# Tuning an antibody against a bacterial Rho RNA-BD domain-containing protein

The target is a bacterial Rho RNA-BD domain-containing protein, or possibly one domain of it: MTAITPDMPTMQLLKIANDNHVGAIQLSEQDRAFLITILKEKAQDELEYGEEVEFEKVRLVRRVTGAVSIFFEKDEPPKPAKKKAAAEG

The starting binder is an antibody Fv with heavy and light chains: VH: QVQLQESGPGLVKPSETLSLTCTVSGGSISVNGWSWIRQPPGKGLEWIGYILYNGNIEYNPSLKSRVTISVDTAKNQFSLNLNSVTAADTAVYYCARVDVDESESGNDTLHLDVWGQGTPVTVSS VL: DIVMTQSPLSLPVTPGEPASMSCRSSQSVLNSDGKNLLDWYLQKPGQSPQLLIYLASNRLSGVSDRFSGSGSGTNFTLKISRVEAEDVGVYYCMQSRQLPLTFGPGTKVDIK

Backbone model:
């Protein structure tokens, strides 16, 4: 059972998120949601607009509006969308 | 400190393809959006198109048949190809970061928060 | 397309005095979540544009509090409380409510 508390260092929390993402540990749905919430709150306090912080396959980005986005990288980087202004809509 | 720098030829012959590259430093290309904007001499700004981190690509309908925007994540670069240029395509071309904040209401907020220096392109015989 | 218009197109100013300019859109840029999807950019002479105001009224970090944006829907105003020489340039509004993204024609602020 992995302990997740709001006062843990951001990099430690990022490592937990990374380890869950790559399957090295398993978090319950509730613990994962809590971890993501804490990470976004901490990054909102610690990052300036446009700044990023990462650990391996997990990245946080502080947006212009003050919100924080979290990204989980797959084993291959996503390829740019290549095609098709499909349906107008 | 995210910085963007356009590169490419400053002179292109009519009917040829204009190719520009924007190099991104100080940030990840895979977590943002990326746009091209142009400004004809003495004129205002025209949005060309963008590519977002989720794979969404959109082009200005006025240019859509001639434009391609692509990303090279390994080089942290994105590019513009504009086919079949004419004198009307003479402009300063800017690349810009699109700061995307996804909205639960379904219409994302987009802001062009970091711009490159701009590169002048002349289309001439 | 949402057509953006700005007035005045040319705004001569004296340093130390206030300045005001307007931006109008042909359709509402108010989003269903209450945000006005309207940004202001400044292009200083010889430079690329820079974001000043986002979502109608929010100053980007580092932008002087002499700048203030207001308005909603189709009618927006940018004010400079005390113009400085470094404020010279062309001010563009841009809407992101729908594609294509469209800019206004600009208000050129210049010293008299």
């Amino acid at each position: 059972m992995t302990a997740i508390t709001p006062d843990m260092p951001t990099m430690q929390l990022l490592k937990i998120a990374n380890d869950n993402h790559v399957g090295a540990i398993q978090l319950s749905e509730q613990d994962r949601a809590f971890l993501i919430t804490i990470l976004k709150e901490k990054a909102q306090d610690e990052l300036e607009y446009g700044e990023e912080v990462e650990f391996e396959k997990v990245r946080l980005v502080r947006r212009v509006t003050g919100a924080v986005s979290i990204f989980f990288e797959k084993d291959e980087p996503p390829k740019p969308a290549k095609k098709k202004a499909a349906a107008e809509g | 400190q995210v910085q963007l720098q356009e590169s490419g030829p400053g002179l292109v012959k009519p009917s040829e393809t204009l190719s520009l590259t924007c190099t991104v430093s100080g940030g990840s290309i895979s977590v943002n959006g990326w746009s091209w904007i142009r400004q004809p001499p003495g004129k205002g700004l025209e949005w060309i198109g963008y590519i977002l981190y989720n794979g969404n690509i959109e082009y200005n309908p006025s240019l859509k048949s001639r434009v391609t925007i692509s990303v090279d994540t390994a080089k942290n670069q994105f590019s513009l190809n504009l086919n079949s240029v004419t004198a009307a395509d003479t402009a300063v071309y800017y690349c810009a970061r699109v700061d995307v904040d996804e909205s639960e209401s379904g219409n994302d907020t987009l802001h062009l928060d970091v711009w490159g220096q701009g590169t002048p392109v002349t289309v001439s015989s | 397309d949402i057509v953006m218009t700005q007035s005045p197109l040319s705004l001569p100013v004296t340093p130390g005095e206030p300045a005001s300019m307007s931006c109008r859109s042909s359709q509402s840029v108010l989003n269903s979540d209450g945000k006005n999807l309207l940004d202001w950019y400044l292009q200083k002479p010889g430079q690329s544009p820079q974001l000043l105001i986002y979502l109608a009224s929010n100053r980007l970090s580092g932008v002087s509090d002499r700048f203030s944006g207001s308005g909603s829907g189709t009618n927006f105003t940018l004010k400079i409380s005390r113009v400085e020489a470094e404020d010279v340039g062309v001010y563009y509004c841009m809407q992101s409510r729908q594609l294509p993204l469209t800019f206004g024609p600009g208000t050129k602020v210049d010293i008299k």

The site combines a strand surface, carrying target E52, R59, V61, R63 and F71, with the target's loop residues Y49, V64 and T65. Initially, heavy CDR-H1 and CDR-H2 face the strands, while CDR-H3 and the light chain gather around target V64.

All structures and binding changes here are computational predictions, unconfirmed by measurement. Each variant is compared with the baseline, the best design so far. Numbering is sequential along each chain.

## Light L60Y

Light L60Y, in CDR-L2, is predicted to impair binding severely. The leucine rests against target V64, and with tyrosine the complex cannot be modelled reliably. The larger ring may not fit. The baseline stays.

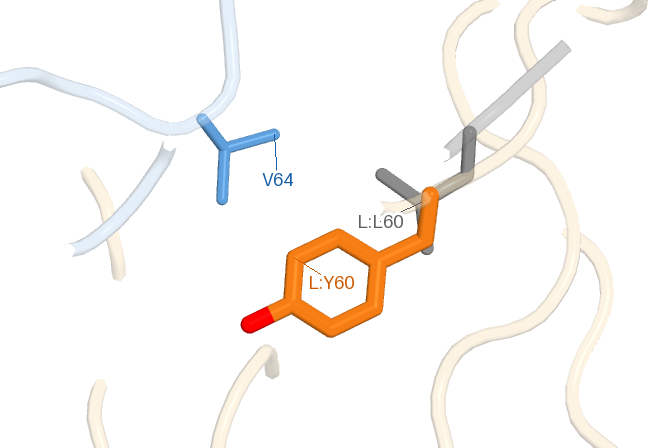
Light L60Y beside target V64, with the old side chain gray, the new one orange and the target blue. Here and below, any dashes link polar atoms that lie close in one sampled model; only those that persist from model to model count as bonds in the text.

## Heavy G55V and H111V

With heavy G55V in CDR-H2 and H111V in CDR-H3, predicted affinity is lower. The histidine lies against target V64, while the glycine has no stable contact. The variant's placement is uncertain, so neither substitution can be singled out, and both are dropped.

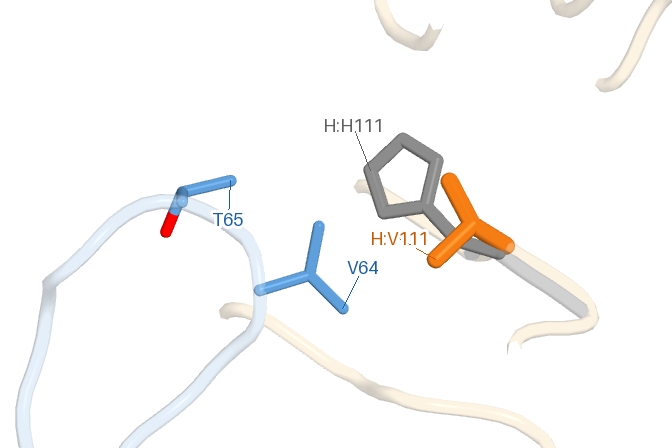
Heavy H111V near target V64 and T65, with the variant overlaid on the baseline pose.

## Heavy N32Y

Heavy N32Y, in CDR-H1, is predicted to improve binding. The asparagine hydrogen-bonds to target R63, whereas tyrosine only grazes target G50, E52, V61 and R63.

The antibody shifts, and heavy D113 gains a hydrogen bond to target Y49. Meanwhile, heavy S28 loses its backbone bond to target E52, heavy V31 leaves target R59, and light S61 leaves target Y49. The benefit may come from this repositioning, since the ring's own contacts explain little. This variant becomes the baseline.

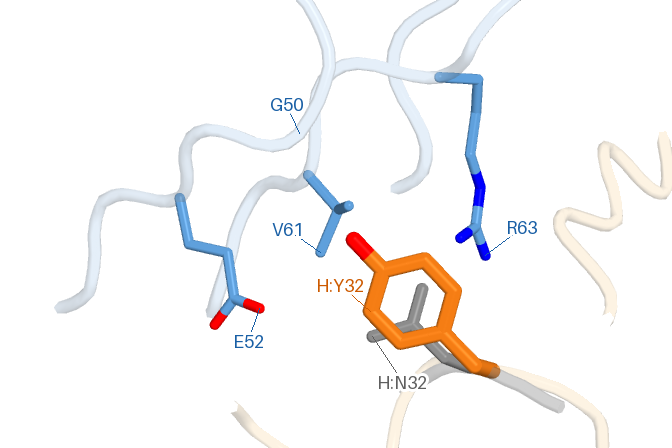
Heavy N32Y with target G50, E52, V61 and R63.

## Heavy V31S and E58K

Together, heavy V31S in CDR-H1 and E58K in CDR-H2 are predicted to stabilize the complex. Valine offers a nonpolar surface to target V61 and F71. Serine keeps the V61 contact and a backbone bond to target R63, and adds hydrogen bonds to target E52 and R59. A small hydroxyl that both donates and accepts plausibly suits this charged pair.

As the pose adjusts, heavy D101 bonds to target S69 and light L60 leaves target V64. Heavy position 58 has no lasting contact either way, though a contribution cannot be excluded. Both substitutions carry forward.

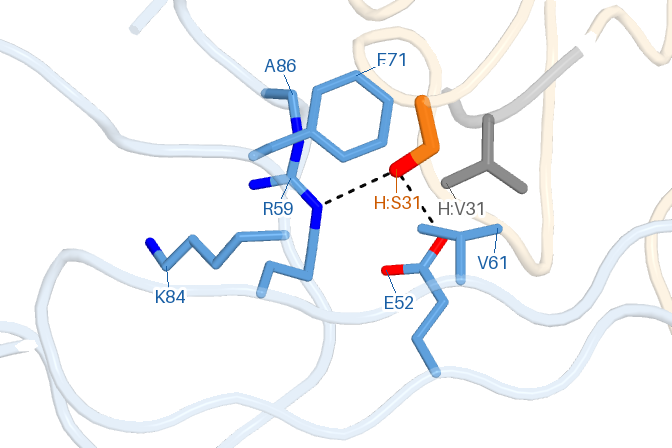
Heavy V31S with target residues including E52, R59, V61 and F71.

## Heavy D101T and light R97L

Pairing heavy D101T in CDR-H3 with light R97L in CDR-L3 gives higher predicted affinity. The aspartate touches target A67 and hydrogen-bonds to target S69. In a shifted pose, threonine instead nestles against target T65 and bonds to it, which may suit its combination of methyl and hydroxyl groups. Light position 97 has no consistent contact before or after, but its effect is not tested separately. Both join the baseline.

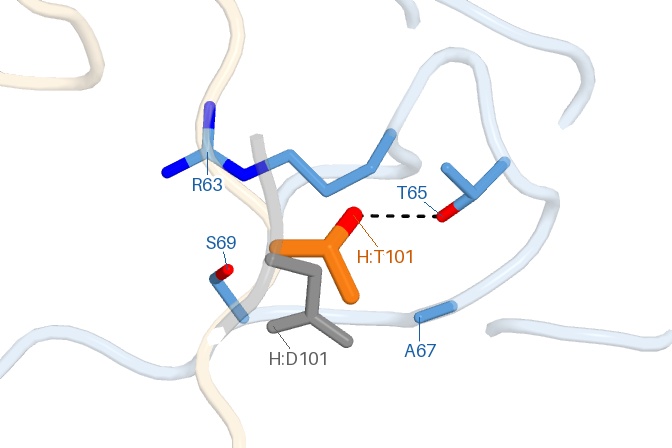
Heavy D101T with target R63, T65, A67 and S69.

## Heavy S31V and T101D

Restoring two original residues through heavy S31V and T101D is predicted to be very harmful. Valine still meets target V61 and F71 but cannot hydrogen-bond to target E52 and R59. Aspartate trades target T65 for S69. Because heavy K58 and light L97 remain, the serine and threonine appear to matter, at least as a pair. The baseline keeps them.

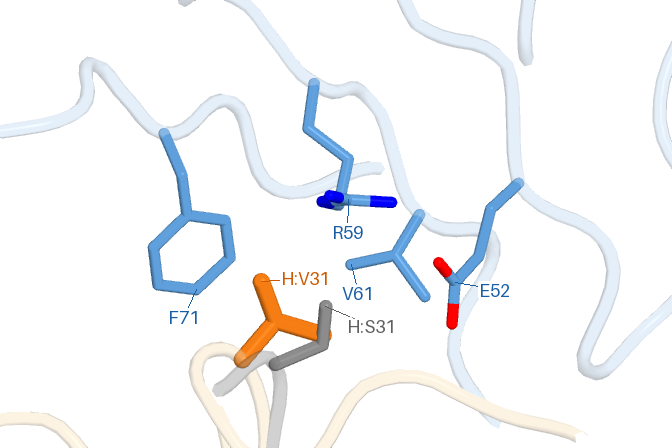
Heavy S31V with target E52, R59, V61 and F71.

## Heavy N56L

Heavy N56L, in CDR-H2, is predicted to be harmless but no help. Neither side chain engages the target consistently, which probably explains the indifference. The asparagine stays.

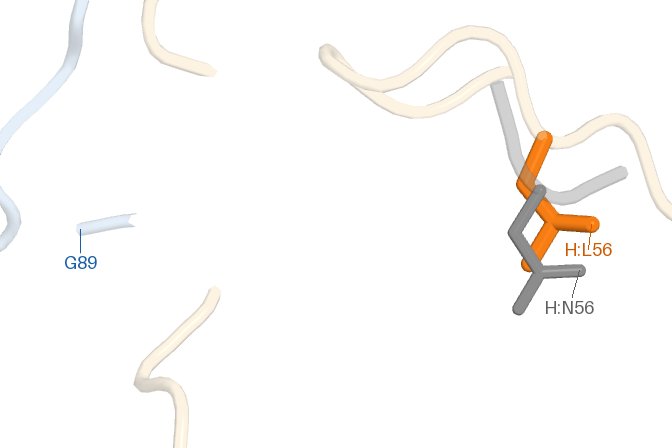
Heavy N56L shown with target G89.

## Heavy S30R and light Y54S

Heavy S30R in CDR-H1, combined with light Y54S in the framework, is predicted to destabilize the complex. Heavy S30 only brushes target R59 and F71. Arginine forms salt bridges with target E54 and E73, but also presses against the similarly charged R59.

Light Y54 covers target V64 and T65 and bonds to the V64 backbone, whereas serine scarcely reaches T65. Heavy H111 and light L55 move onto target T65, and light L60 loses its baseline contact with target Y49. Repulsion, lost packing or both may outweigh the gains. Neither substitution is kept.

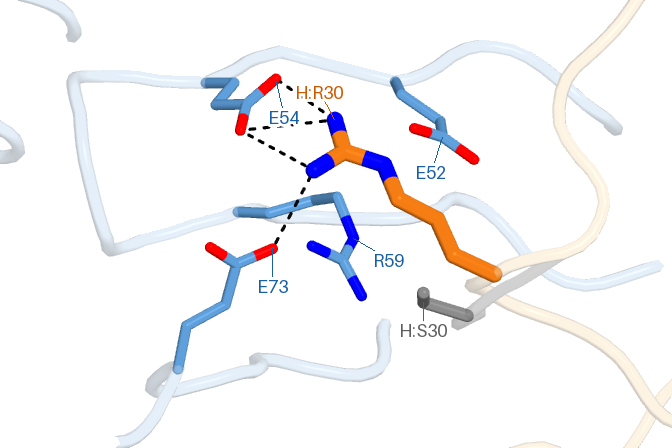
Heavy S30R with target E52, E54, R59 and E73.

## Light Y54M

Light Y54M leaves predicted affinity about the same. The pose shifts and the bond to the target V64 backbone disappears, but methionine still covers target V64 and T65. This suggests that packing matters more here than the hydroxyl does. The baseline is unchanged.

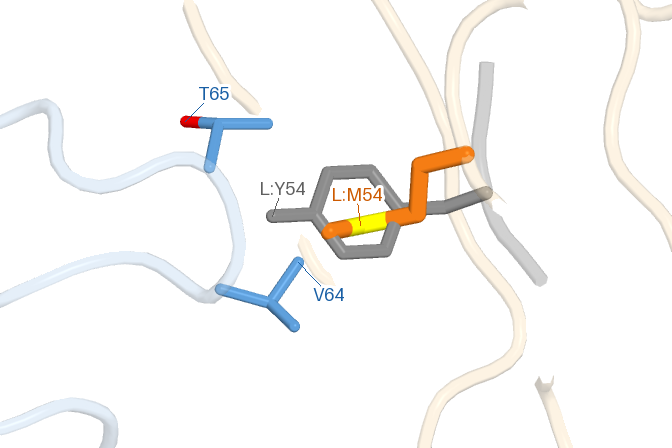
Light Y54M beside target V64 and T65.

## Heavy T109D and light Y54F

Heavy T109D in CDR-H3 and light Y54F are jointly predicted to be neutral. Either residue at heavy 109 just skims target T65. Phenylalanine, like methionine, preserves contact with target V64 and T65 without the hydrogen bond. A shift also breaks the salt bridge between heavy D99 and target R63, with no evident net cost. The pair is not adopted.

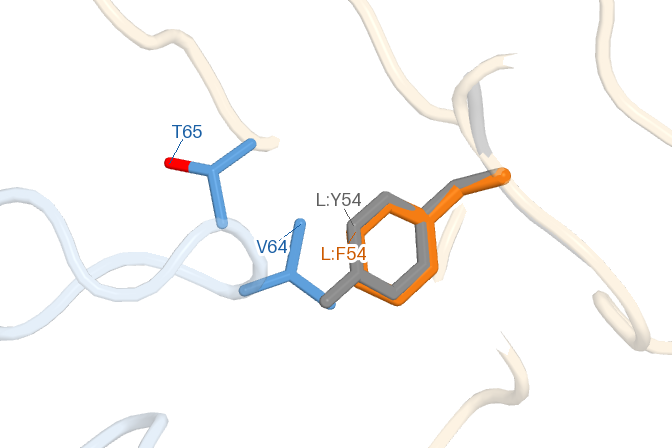
Light Y54F with target V64 and T65, with the baseline binder overlaid on the new pose.

## Heavy I51F and T101Q

With heavy I51F in CDR-H2 and T101Q in CDR-H3, predicted affinity is much lower. The isoleucine has no regular target partner, while the threonine bonds to target T65. No trustworthy pose emerges for the variant, leaving the cause unclear. Both substitutions are discarded.

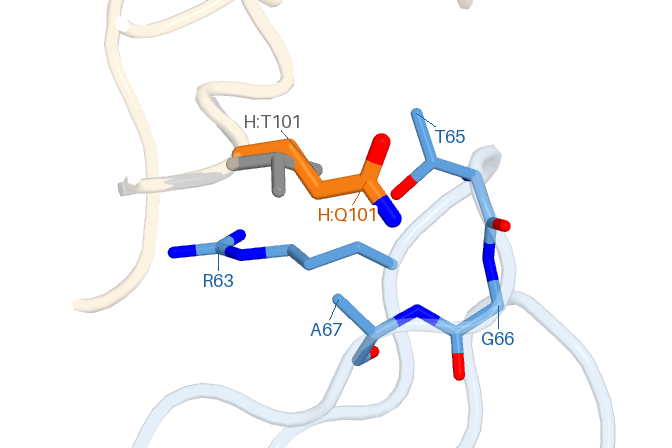
Heavy T101Q with target R63, T65, G66 and A67, with the variant overlaid on the baseline pose.

## Heavy V100W and T101Q

The adjacent CDR-H3 substitutions heavy V100W and T101Q are predicted to impair binding. The valine's backbone hydrogen-bonds to target R63, which tryptophan merely brushes. Glutamine still bonds to target T65 but leans on target A67, and heavy D113 gains contact with target V64. The added bulk may push the loop out of position. The baseline stands.

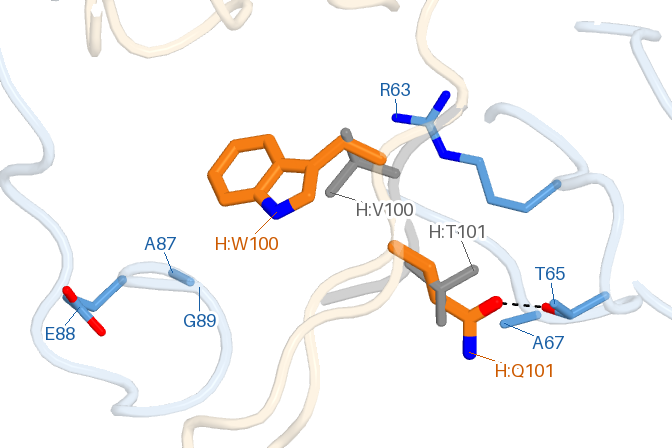
Heavy V100W and T101Q with target residues including R63, T65 and A67, with the baseline binder overlaid on the new pose.

## Heavy Y53F

Heavy Y53F, in CDR-H2, is predicted to make little difference. Both rings sit against target F71, so the hydroxyl seems dispensable. The baseline retains tyrosine.

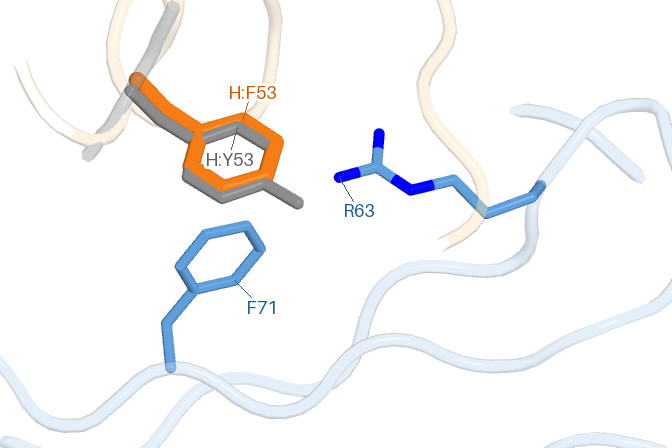
Heavy Y53F with target R63 and F71.

## Heavy S30W and Y59H

Heavy S30W in CDR-H1 plus Y59H in CDR-H2 is predicted to be harmful. Tryptophan replaces serine's glancing contacts by spreading over target R59, F71 and E73, but neighbouring heavy S31 loses its bond to target E52 and its contact with target V61. Histidine gives up the tyrosine's faint touch on target A87. Disturbing heavy S31 is a plausible cause, though it is not isolated. Neither is kept.

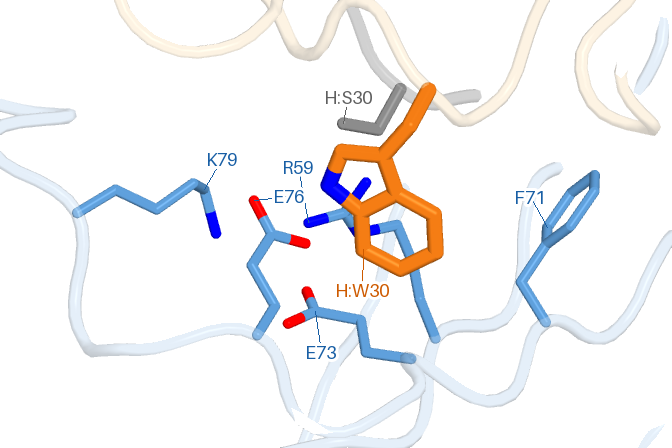
Heavy S30W with target residues including R59, F71 and E73.

## Heavy Y32W and Y53W

Enlarging two rings with heavy Y32W and Y53W lowers predicted affinity. Heavy W32 settles on target G50 and V61 and bonds to target E52, all of which tyrosine only grazes. Heavy W53 still meets target F71. The pose shifts, but these contacts do not explain the decline. Both tyrosines stay.

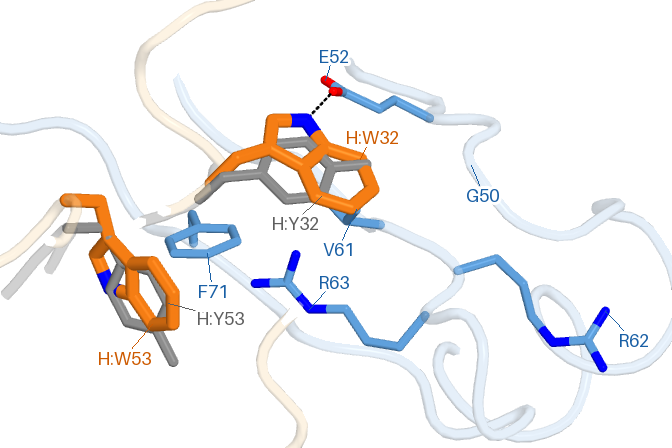
Heavy Y32W and Y53W with target residues including G50, E52, V61 and F71.

## Heavy E102L

Heavy E102L, in CDR-H3, is predicted to destabilize the complex. Glutamate hydrogen-bonds to target S69, while the nonpolar leucine finds no stable partner. Heavy T101 also loses its bond to target T65 as the pose moves, suggesting that glutamate helps seat the loop. It remains in the baseline.

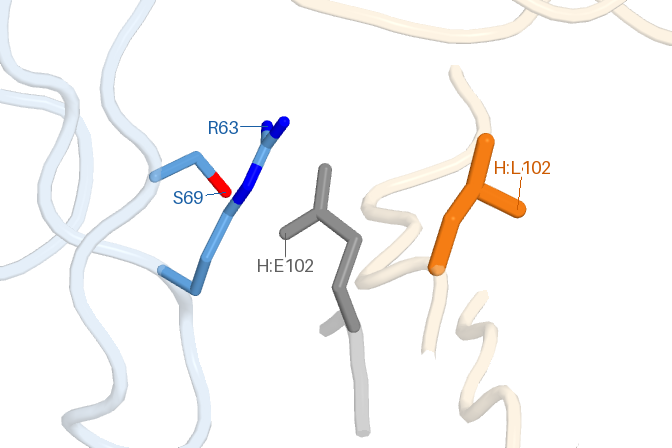
Heavy E102L with target R63 and S69.

## Heavy S105Y

After heavy S105Y, in CDR-H3, predicted affinity is essentially unchanged. Although the pose moves, neither residue holds a contact with the target. The substitution is left out.

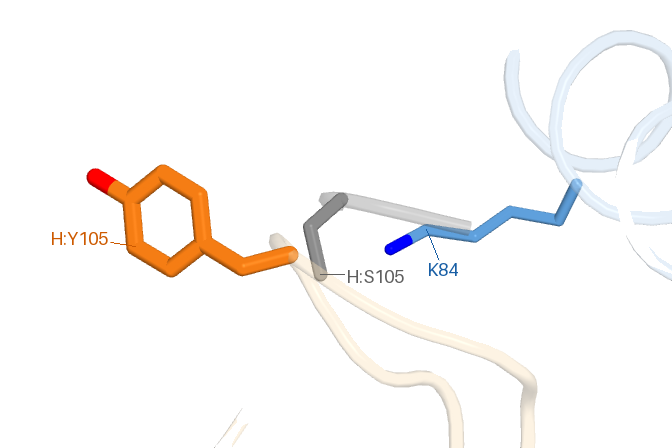
Heavy S105Y with target K84, with the baseline binder overlaid on the new pose.

## What this target wants

The best design carries heavy V31S, N32Y, E58K and D101T with light R97L. Its predicted affinity is much higher than the starting antibody's, and its interface is modelled with confidence.

Its sequence is: VH: QVQLQESGPGLVKPSETLSLTCTVSGGSISSYGWSWIRQPPGKGLEWIGYILYNGNIKYNPSLKSRVTISVDTAKNQFSLNLNSVTAADTAVYYCARVDVTESESGNDTLHLDVWGQGTPVTVSS VL: DIVMTQSPLSLPVTPGEPASMSCRSSQSVLNSDGKNLLDWYLQKPGQSPQLLIYLASNRLSGVSDRFSGSGSGTNFTLKISRVEAEDVGVYYCMQSLQLPLTFGPGTKVDIK

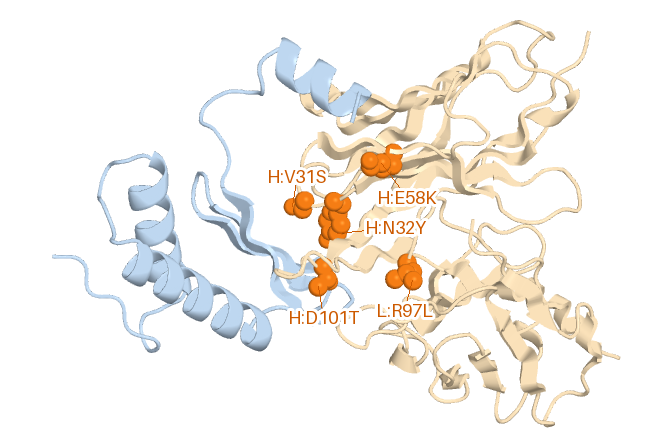
The whole final complex, with the target pale blue, the binder pale orange and side chains that differ from the start as orange spheres.

On the strands, the predictions favor a small hydroxyl side chain at heavy 31 to bridge target E52 and R59, tyrosine at heavy 32, and tyrosine or phenylalanine at heavy 53 against target F71.

In CDR-H3, they favor well-placed polar groups: heavy T101 for target T65 and heavy E102 for target S69. Heavy D99 and the V100 backbone hold target R63, heavy H111 meets target V64, and heavy D113 and light L60 engage target Y49. Light 54 appears to need enough hydrophobic bulk to cover target V64 and T65, which tyrosine, phenylalanine and methionine all supply.

The predictions disfavor leucine at heavy 102 and, in the starting antibody, tyrosine at light 60. They also argue against larger residues at heavy 30, 100 and 101, although these appear only in paired substitutions. Extra contact alone does not raise predicted affinity, and preserving the hydrogen bonds around heavy 31, 101 and 102 looks like the better guide.